Q: How can a binder grip a surface where acidic and basic side chains lie mixed with greasy ones? That is the problem at this site on a DUF4269 domain-containing protein from Paenibacillaceae, and the binder is a nanobody.

Target: MIDEWKNIEYLKSGTPTQMEVYQLLKKHKLLELLQDYSPILVGTVPIGVHIQSSDLDIICEVRNFEKFEKAVKAHFKHLADFSFIRRVVEGIERVKINFTIEGWPIEIFGQNKPTHEQNGFIHMIIEDRMLKLFGKQFKEQIIKLKREGLKTEPAFANLLQLEGDPYLTLLEMSNWTDEELKNNYRI

Starting nanobody: EVQLLESGGGLVQPGGSLRLSCAASGRTFNIYRMAWFRQAPGKERELVSEILYDGKTNYADSVKGRFTISRDNSKNTLYLQMNSLKPEDTAVYYCNAIEYTRTARDIYWGQGTLVTVSS

Predicted complex (target, then binder):
């Protein structure tokens, strides 16, 4: 299932919030405008652990940051709260764009890596696997922790009692089998 | 963008005290972890103390009982109270913060403040 997350059609059969996001993205052509950059919607809305304060995250593969900056500004600079920030973090160049559409905060994240290999995708996939594997009570506890103020990855790490940096530990766990995940989890 | 600015370093005699401050500016202070690191000449940068999102604190064994980390969210400021200072505490002290976004882990470092403990 290499491309099941690349289109957003799955949102249409989901929660009312997921349908709202589908209609928003189609109305404003966000993914179409980013089509040259292999865009993927990631984060909590696709996997159903969003809360009222959740935003929308889109990841992109960016090879020419100057060209990407010009394209993104041409498409989105007029939108509310627009910002464009380019940084190097741990030796990796990346860019973040933020703006607001119809009350939804949106972040576009770009780096020079295929989008299915980016951390935002990998986190979403391992988080989705655990939600499906561990069931309704696990999901409800994740949402509870997020409403109490935790970000998503720290919420998973808290509930699973993981040691170390949750961001890095969840990436490592993405390589585990379902049996390894089950053996390492107790609530 | 978040910027971290340390202050409070200086020269102090063994047994003395210093209080380091790290002011965060730029955006909302929604940080998973803040920490103090230090680096003595010729040594690797090492964790001194950290404070997590839930208020839990951890300390390096070499500073337990002498150093206290705290944060004041109303001022977006991290503190390190250093008591009973020893010559081996001499180092540049760095403020560090980890903020998670949905797509990335953002890491911020201050420029450092020098602490010298000598008679």
């Amino acid at each position: 299932m290499i491309d099941e997350w690349k289109n957003i059609e799955y949102l249409k059969s989901g929660t009312p919030t997921q349908m709202e996001v589908y209609q928003l993205l189609k109305k404003h052509k966000l993914l179409e405008l980013l089509q040259d950059y292999s865009p993927i919607l990631v984060g909590t809305v696709p996997i159903g652990v969003h809360i009222q304060s959740s935003d929308l995250d889109i990841i992109c593969e960016v090879r020419n940051f100057e060209k990407f900056e010009k394209a993104v500004k041409a498409h989105f600079k007029h939108l509310a709260d627009f910002s464009f920030i380019r940084r190097v973090v741990e030796g990796i160049e990346r860019v973040k764009i933020n703006f607001t559409i119809e009350g939804w905060p949106i972040e576009i994240f770009g780096q020079n890596k295929p989008t299915h290999e980016q951390n935002g995708f990998i986190h979403m996939i391992i988080e989705d696997r655990m939600l499906k594997l561990f069931g309704k009570q696990f999901k409800e506890q994740i949402i509870k922790l997020k409403r109490e103020g935790l970000k998503t990855e720290p919420a998973f790490a808290n509930l699973l009692q993981l040691e170390g940096d949750p961001y890095l530990t969840l990436l490592e766990m993405s390589n585990w089998t379902d049996e390894e995940l089950k053996n390492n989890y107790r609530i | 963008e978040v910027q971290l600015l340390e202050s409070g370093g200086g020269l102090v005699q063994p047994g003395g005290s210093l209080r380091l401050s790290c002011a965060a500016s730029g955006r909302t202070f929604n940080i998973y972890r803040m920490a103090w690191f230090r680096q003595a000449p010729g040594k690797e940068r090492e964790l001194v103390s950290e404070i997590l999102y839930d208020g839990k604190t951890n300390y390096a064994d070499s500073v337990k009982g002498r150093f206290t980390i705290s944060r004041d969210n109303s001022k977006n400021t991290l503190y390190l109270q250093m008591n009973s200072l020893k010559p081996e505490d001499t180092a540049v002290y760095y403020c560090n913060a980890i903020e998670y976004t949905r797509t990335a882990r953002d890491i911020y470092w201050g420029q450092g403040t020098l602490v010298t403990v000598s008679s």

A: Burying a charged group costs it its water, so shape and charge both have to be considered. All structures and binding effects here are inferred by computation, not observed. Numbering runs sequentially along each chain, with no antibody scheme. Every swap is in the binder, and each mutant is made from, and compared with, the best design so far.

Q: Does Thr103Leu, in CDR3, at least equal the starting design?

A: Yes, it is predicted to match it, and the start is retained. Threonine touches the target's Asp57, Ile59 and Phe109 and hydrogen-bonds to Glu107. Leucine, lacking a hydroxyl, merely touches Glu107 and leaves Ile59. The binder's Arg102 gains hydrogen bonds to the target's Gly120, His123 and Thr152, which may compensate.

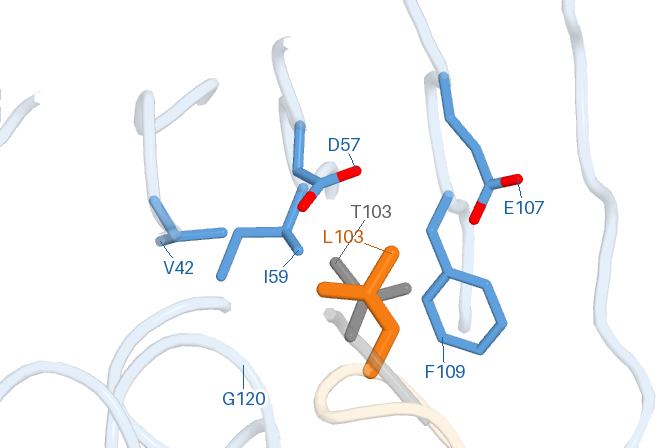
Thr103Leu near the target's Asp57, Ile59, Glu107 and Phe109, with the old side chain gray, the new one orange and target residues blue. These views use one predicted model apiece and draw its polar contacts as dashes; the text counts only contacts that most of the models share.

Q: If I skip Tyr53Arg, in CDR2, do I miss a better binder?

A: No, predicted binding is about the same, so it is left out. Tyrosine rests against the target's Leu150, while arginine finds no lasting partner. The binder's Arg102 again gains hydrogen bonds as Thr103 loses contacts, so the Leu150 contact seems expendable here.

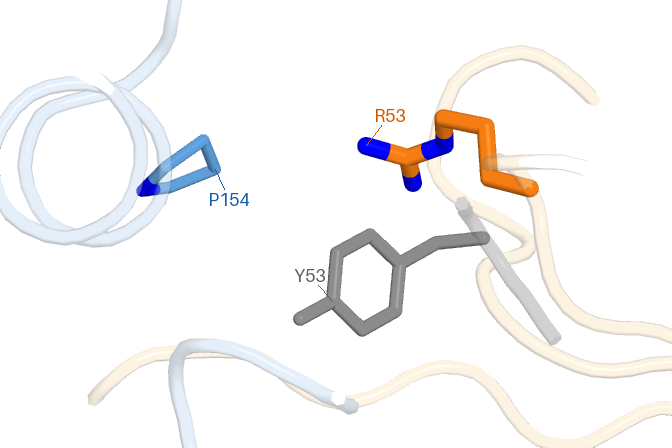
Tyr53Arg near the target's Pro154, with the old binder laid onto the new pose.

Q: How would binding shift with Tyr108Phe, in CDR3?

A: It is predicted not to shift, and tyrosine stays. Either ring lies against the target's Arg87, suggesting that the hydroxyl adds little.

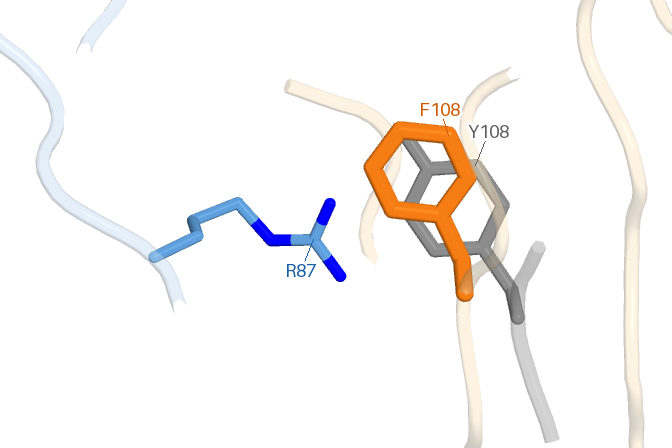
Tyr108Phe beside the target's Arg87.

Q: Does Tyr53Ser loosen the binder's hold?

A: No, the modelled hold is essentially unaffected, and the swap is set aside. Little serine gives up the contact with the target's Leu150 and makes no steady replacement. As with arginine, this design seems to manage without the ring.

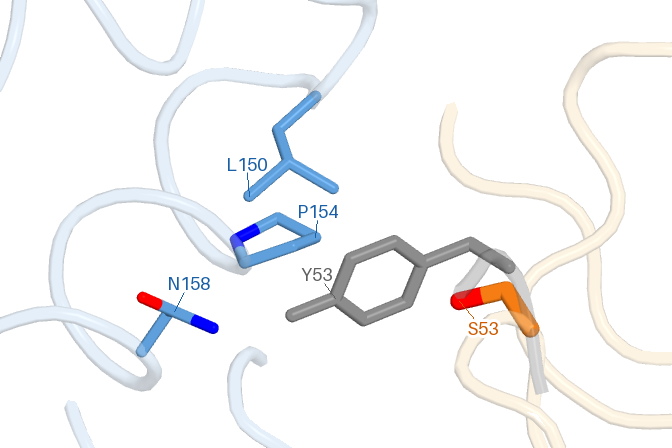
Tyr53Ser near the target's Leu150, Pro154 and Asn158.

Q: Would ordering Tyr108Lys give me a better binder?

A: No, a worse one is predicted. A positive charge replaces the ring beside the target's positive Arg87. That arginine also loses its salt bridge to the binder's Asp106 and its hydrogen bond to the Ile107 backbone. Since phenylalanine is tolerated, repulsion plausibly unsettles this stretch of loop.

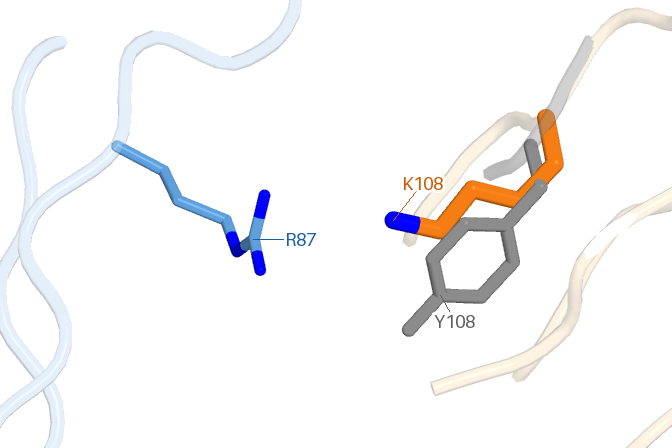
Tyr108Lys beside the target's Arg87.

Q: Would you expect Thr103Phe + Arg105Asn, both in CDR3, to destabilise the complex?

A: No, predicted stability stays about the same, and neither is adopted. Phenylalanine loses threonine's hydrogen bond to the target's Glu107 but reaches Val42 and Gly120 as well. Position 105 exchanges a salt bridge with the target's Glu90 for a backbone hydrogen bond to Arg94. Extra packing may offset lost polar contacts, but the swaps cannot be judged separately.

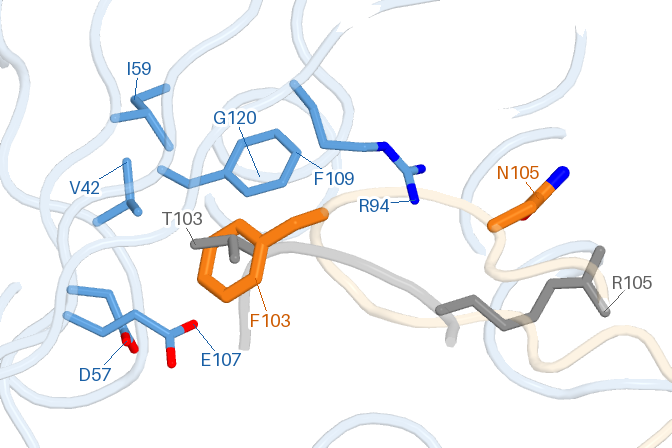
Thr103Phe + Arg105Asn among the target's Val42, Asp57, Ile59, Arg94, Glu107 and Phe109.

Q: Does Tyr100Thr + Ile107Leu, in CDR3, measure up to the best design so far?

A: Yes, it is computed to draw level, so nothing changes. Threonine still touches the target's Tyr167 but drops tyrosine's hydrogen bond to Asp165. Leucine keeps the backbone hydrogen bond to the target's Arg87 and the contact with Glu90, and adds Val89. A small loss and a small gain may cancel.

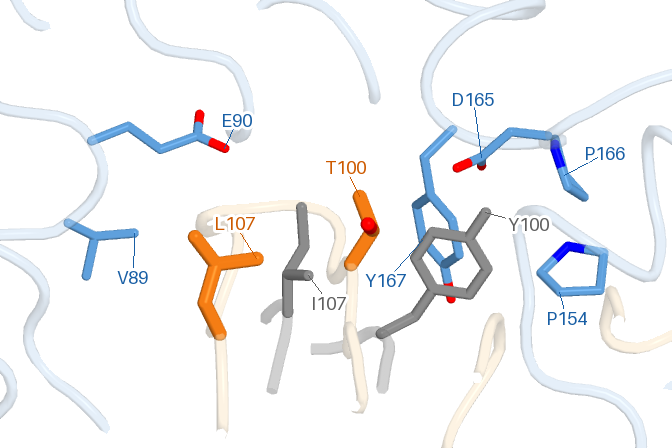
Tyr100Thr + Ile107Leu near the target's Val89, Glu90, Asp165 and Tyr167.

Q: Would dropping Thr103Val + Ile107Asp from the panel cost me a better binder?

A: No, it is expected to bind about the same and can go. Valine keeps the target's Ile59 and Phe109 but loses Asp57 and Glu107. Aspartate brings a like charge close to the target's Glu90, yet the backbone hydrogen bond to Arg87 survives. That bond needs no particular side chain, which may explain the tolerance at 107.

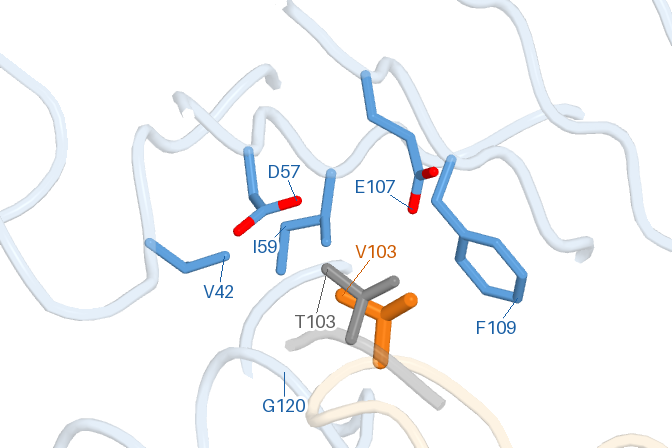
Thr103Val, one swap of the pair, near the target's Asp57, Ile59, Glu107 and Phe109.

Q: What happens to binding with Phe29Asp, in CDR1?

A: It is predicted to strengthen, and this mutant becomes the best design so far. Phenylalanine has no steady contact with the target, whereas aspartate forms a salt bridge with Lys151 in a target loop. The likely gain is a new charge pair that sacrifices no existing contact.

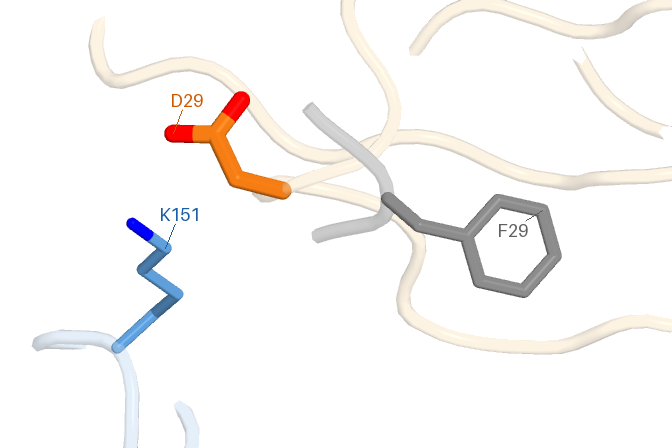
Phe29Asp beside the target's Lys151, with the old binder laid onto the new pose.

Q: Does Arg102His + Ala104His, in CDR3, reduce the hold?

A: No, the predicted hold is firmer, and both are carried forward. Arg102 touches only the target's Gly43 at this stage. His102 keeps that, hydrogen-bonds to Asp57, and uses its backbone to bond with Gly120 and His123. His104, like alanine, sits against the target's Phe109, while the binder's Thr103 loses its bond to Glu107.

Arg102 makes the same backbone bonds in several mutants that only tie, so the Asp57 bond is a more tempting explanation. Still, this pair does not isolate either swap.

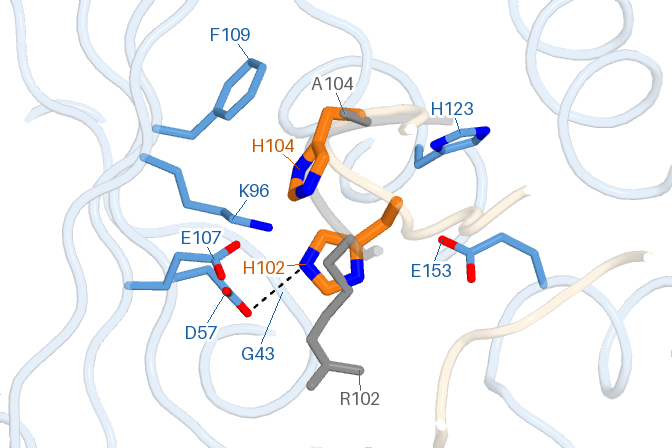
Arg102His + Ala104His near the target's Gly43, Asp57, Lys96, Phe109 and His123.

Q: Would Tyr100Lys be an upgrade on what I have now?

A: Yes, it is predicted to bind better and joins the best design so far. Tyrosine's hydrogen bond to the target's Asp165 becomes a salt bridge, and lysine still lies against Tyr167. Its long hydrocarbon stem and charged tip plausibly suit both neighbours. The binder's histidines also gain contacts, although its Tyr108 leaves the target's Arg87.

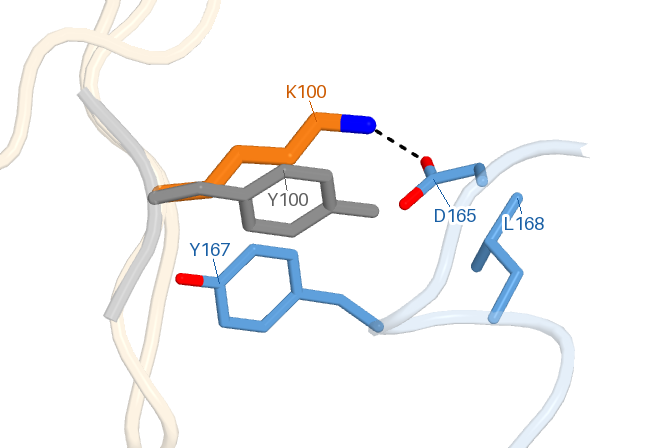
Tyr100Lys near the target's Asp165, Tyr167 and Leu168.

Q: Is Lys100Leu + Asp106Arg, both in CDR3, likely to destabilise the complex?

A: Yes, it is predicted to be far less stable and is discarded. No reliable binding arrangement emerges, so new contacts cannot be described. Leucine cannot replace lysine's salt bridge to the target's Asp165. Asp106 pairs with the target's Arg87, Arg94 and Lys96, which would presumably repel arginine. Either swap, or both, could be responsible.

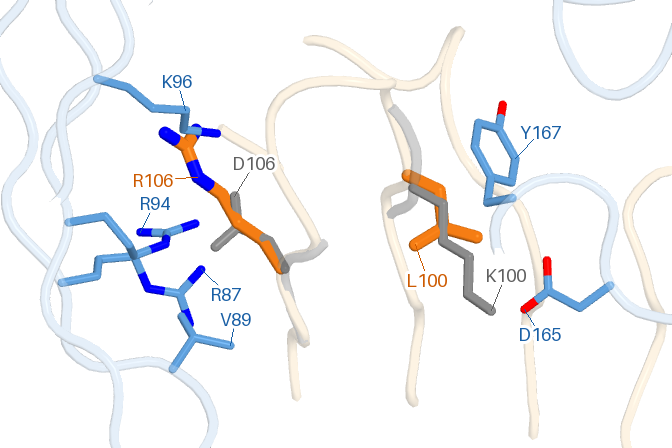
Lys100Leu + Asp106Arg laid onto the earlier design's pose, near the target's Arg87, Arg94, Lys96, Asp165 and Tyr167.

Q: Does Tyr32Val, in CDR1, keep up with the best design so far?

A: No, it is predicted to fall short, so tyrosine stays. The ring rests on the target's Pro166 and Tyr167, which valine seems too short to reach. The binder's Asn30 also loses its hydrogen bond to the target's Lys151, and its Tyr53 leaves Pro154, suggesting that the ring supports neighbouring contacts.

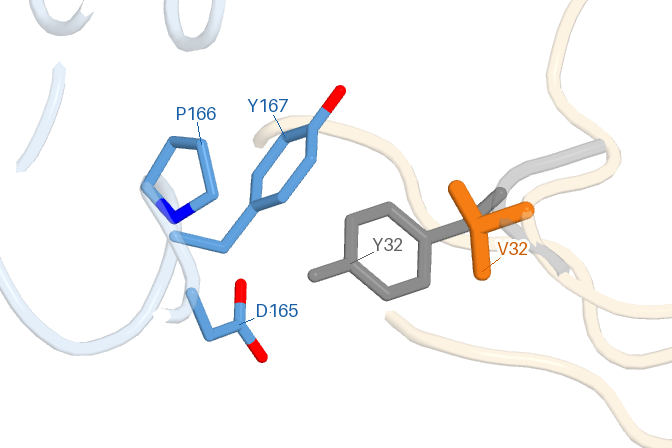
Tyr32Val near the target's Asp165, Pro166 and Tyr167.

Q: Would I pass up a better binder by omitting His104Ser?

A: No, computed binding is about equal, and histidine remains. Serine still touches the target's Phe109 and hydrogen-bonds to Lys96, which histidine leans against. The ring therefore appears optional, hinting that His102 matters more in the earlier pair.

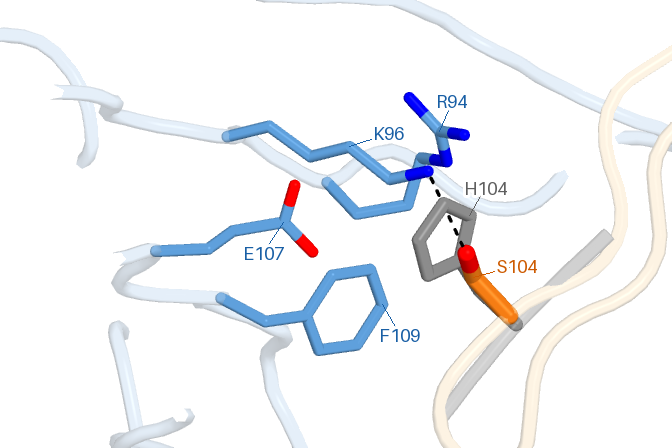
His104Ser near the target's Arg94, Lys96, Glu107 and Phe109.

Q: Which way would Asp106Tyr move binding?

A: It is predicted to weaken sharply, so aspartate is kept. Tyrosine touches the target's Arg87, Val89, Arg94 and Lys96, but the salt bridges are gone. The binder's Arg105 and Ile107 also stop nestling against the target's Glu90. Bulk apparently cannot replace negative charge here, which fits the poor showing of the mutant containing Asp106Arg.

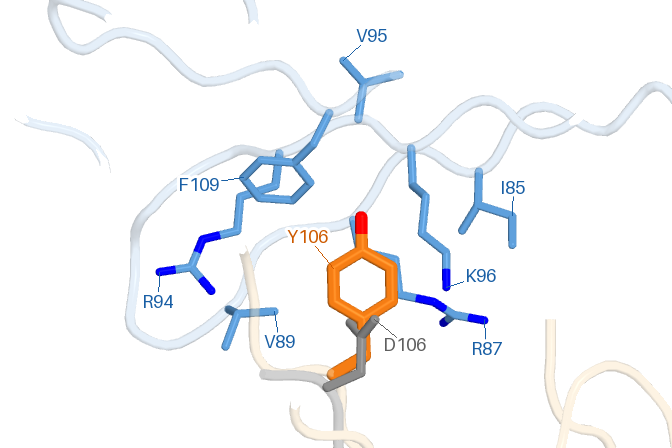
Asp106Tyr among the target's Arg87, Val89, Arg94 and Lys96.

Q: Does Tyr53Arg, on the present design, weaken the hold?

A: Yes, the predicted hold is reduced, and the swap is not kept. Tyr53 now rests against the target's Pro154 and Pro166, while arginine only grazes Gly149. The binder's Tyr32 also loses the target's Tyr167. The same swap is neutral in the starting design, where tyrosine touches Leu150, so the ring probably matters more once it lies on the prolines.

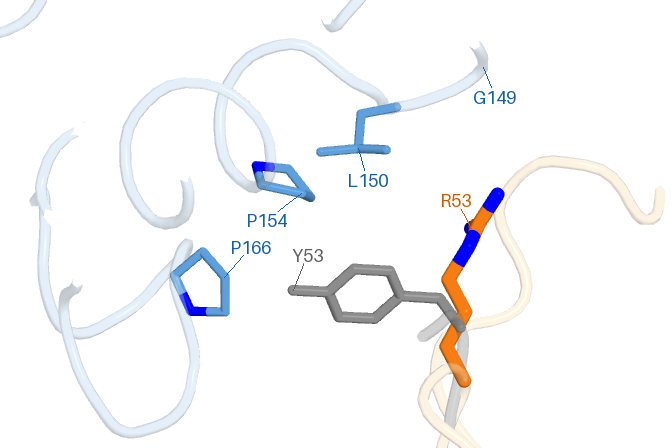
Tyr53Arg near the target's Gly149, Leu150, Pro154 and Pro166.

Q: Which design comes out best overall?

A: The one carrying Phe29Asp + Tyr100Lys + Arg102His + Ala104His. It is predicted to bind far better than the start, with a confidently modelled interface.

Final nanobody: EVQLLESGGGLVQPGGSLRLSCAASGRTDNIYRMAWFRQAPGKERELVSEILYDGKTNYADSVKGRFTISRDNSKNTLYLQMNSLKPEDTAVYYCNAIEKTHTHRDIYWGQGTLVTVSS

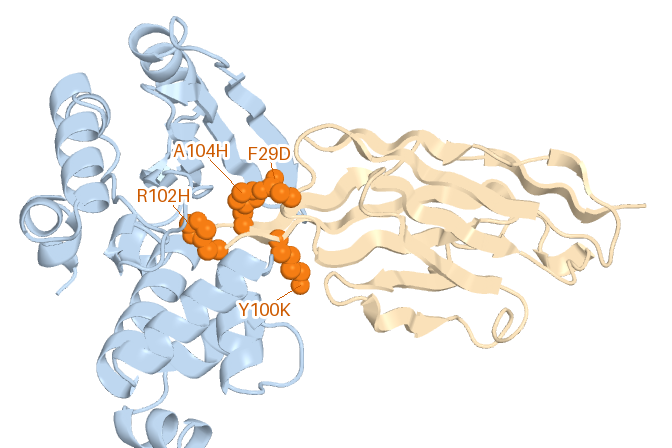
The final complex, with the target pale blue, the binder pale orange and side chains that differ from the start as orange spheres.

Q: What does this target want from a binder?

A: The predictions favor well-placed complementary charges. These are the binder's Asp106 facing the target's Arg87, Arg94 and Lys96, its Asp29 facing Lys151, and its Lys100 facing Asp165. They also favor tyrosines at binder positions 32 and 53 over the target's patch of Pro154, Pro166 and Tyr167. Histidine at 102, bonded to the target's Asp57, looks suitable, though it is only introduced alongside His104.

Binder positions 103, 104 and 107 accept varied side chains in the combinations tried, and 108 takes either tyrosine or phenylalanine. The predictions argue against removing the charge at 106, placing a positive charge at 108 beside the target's Arg87, shrinking 32 to valine, or giving up the ring at 53 once it meets the prolines.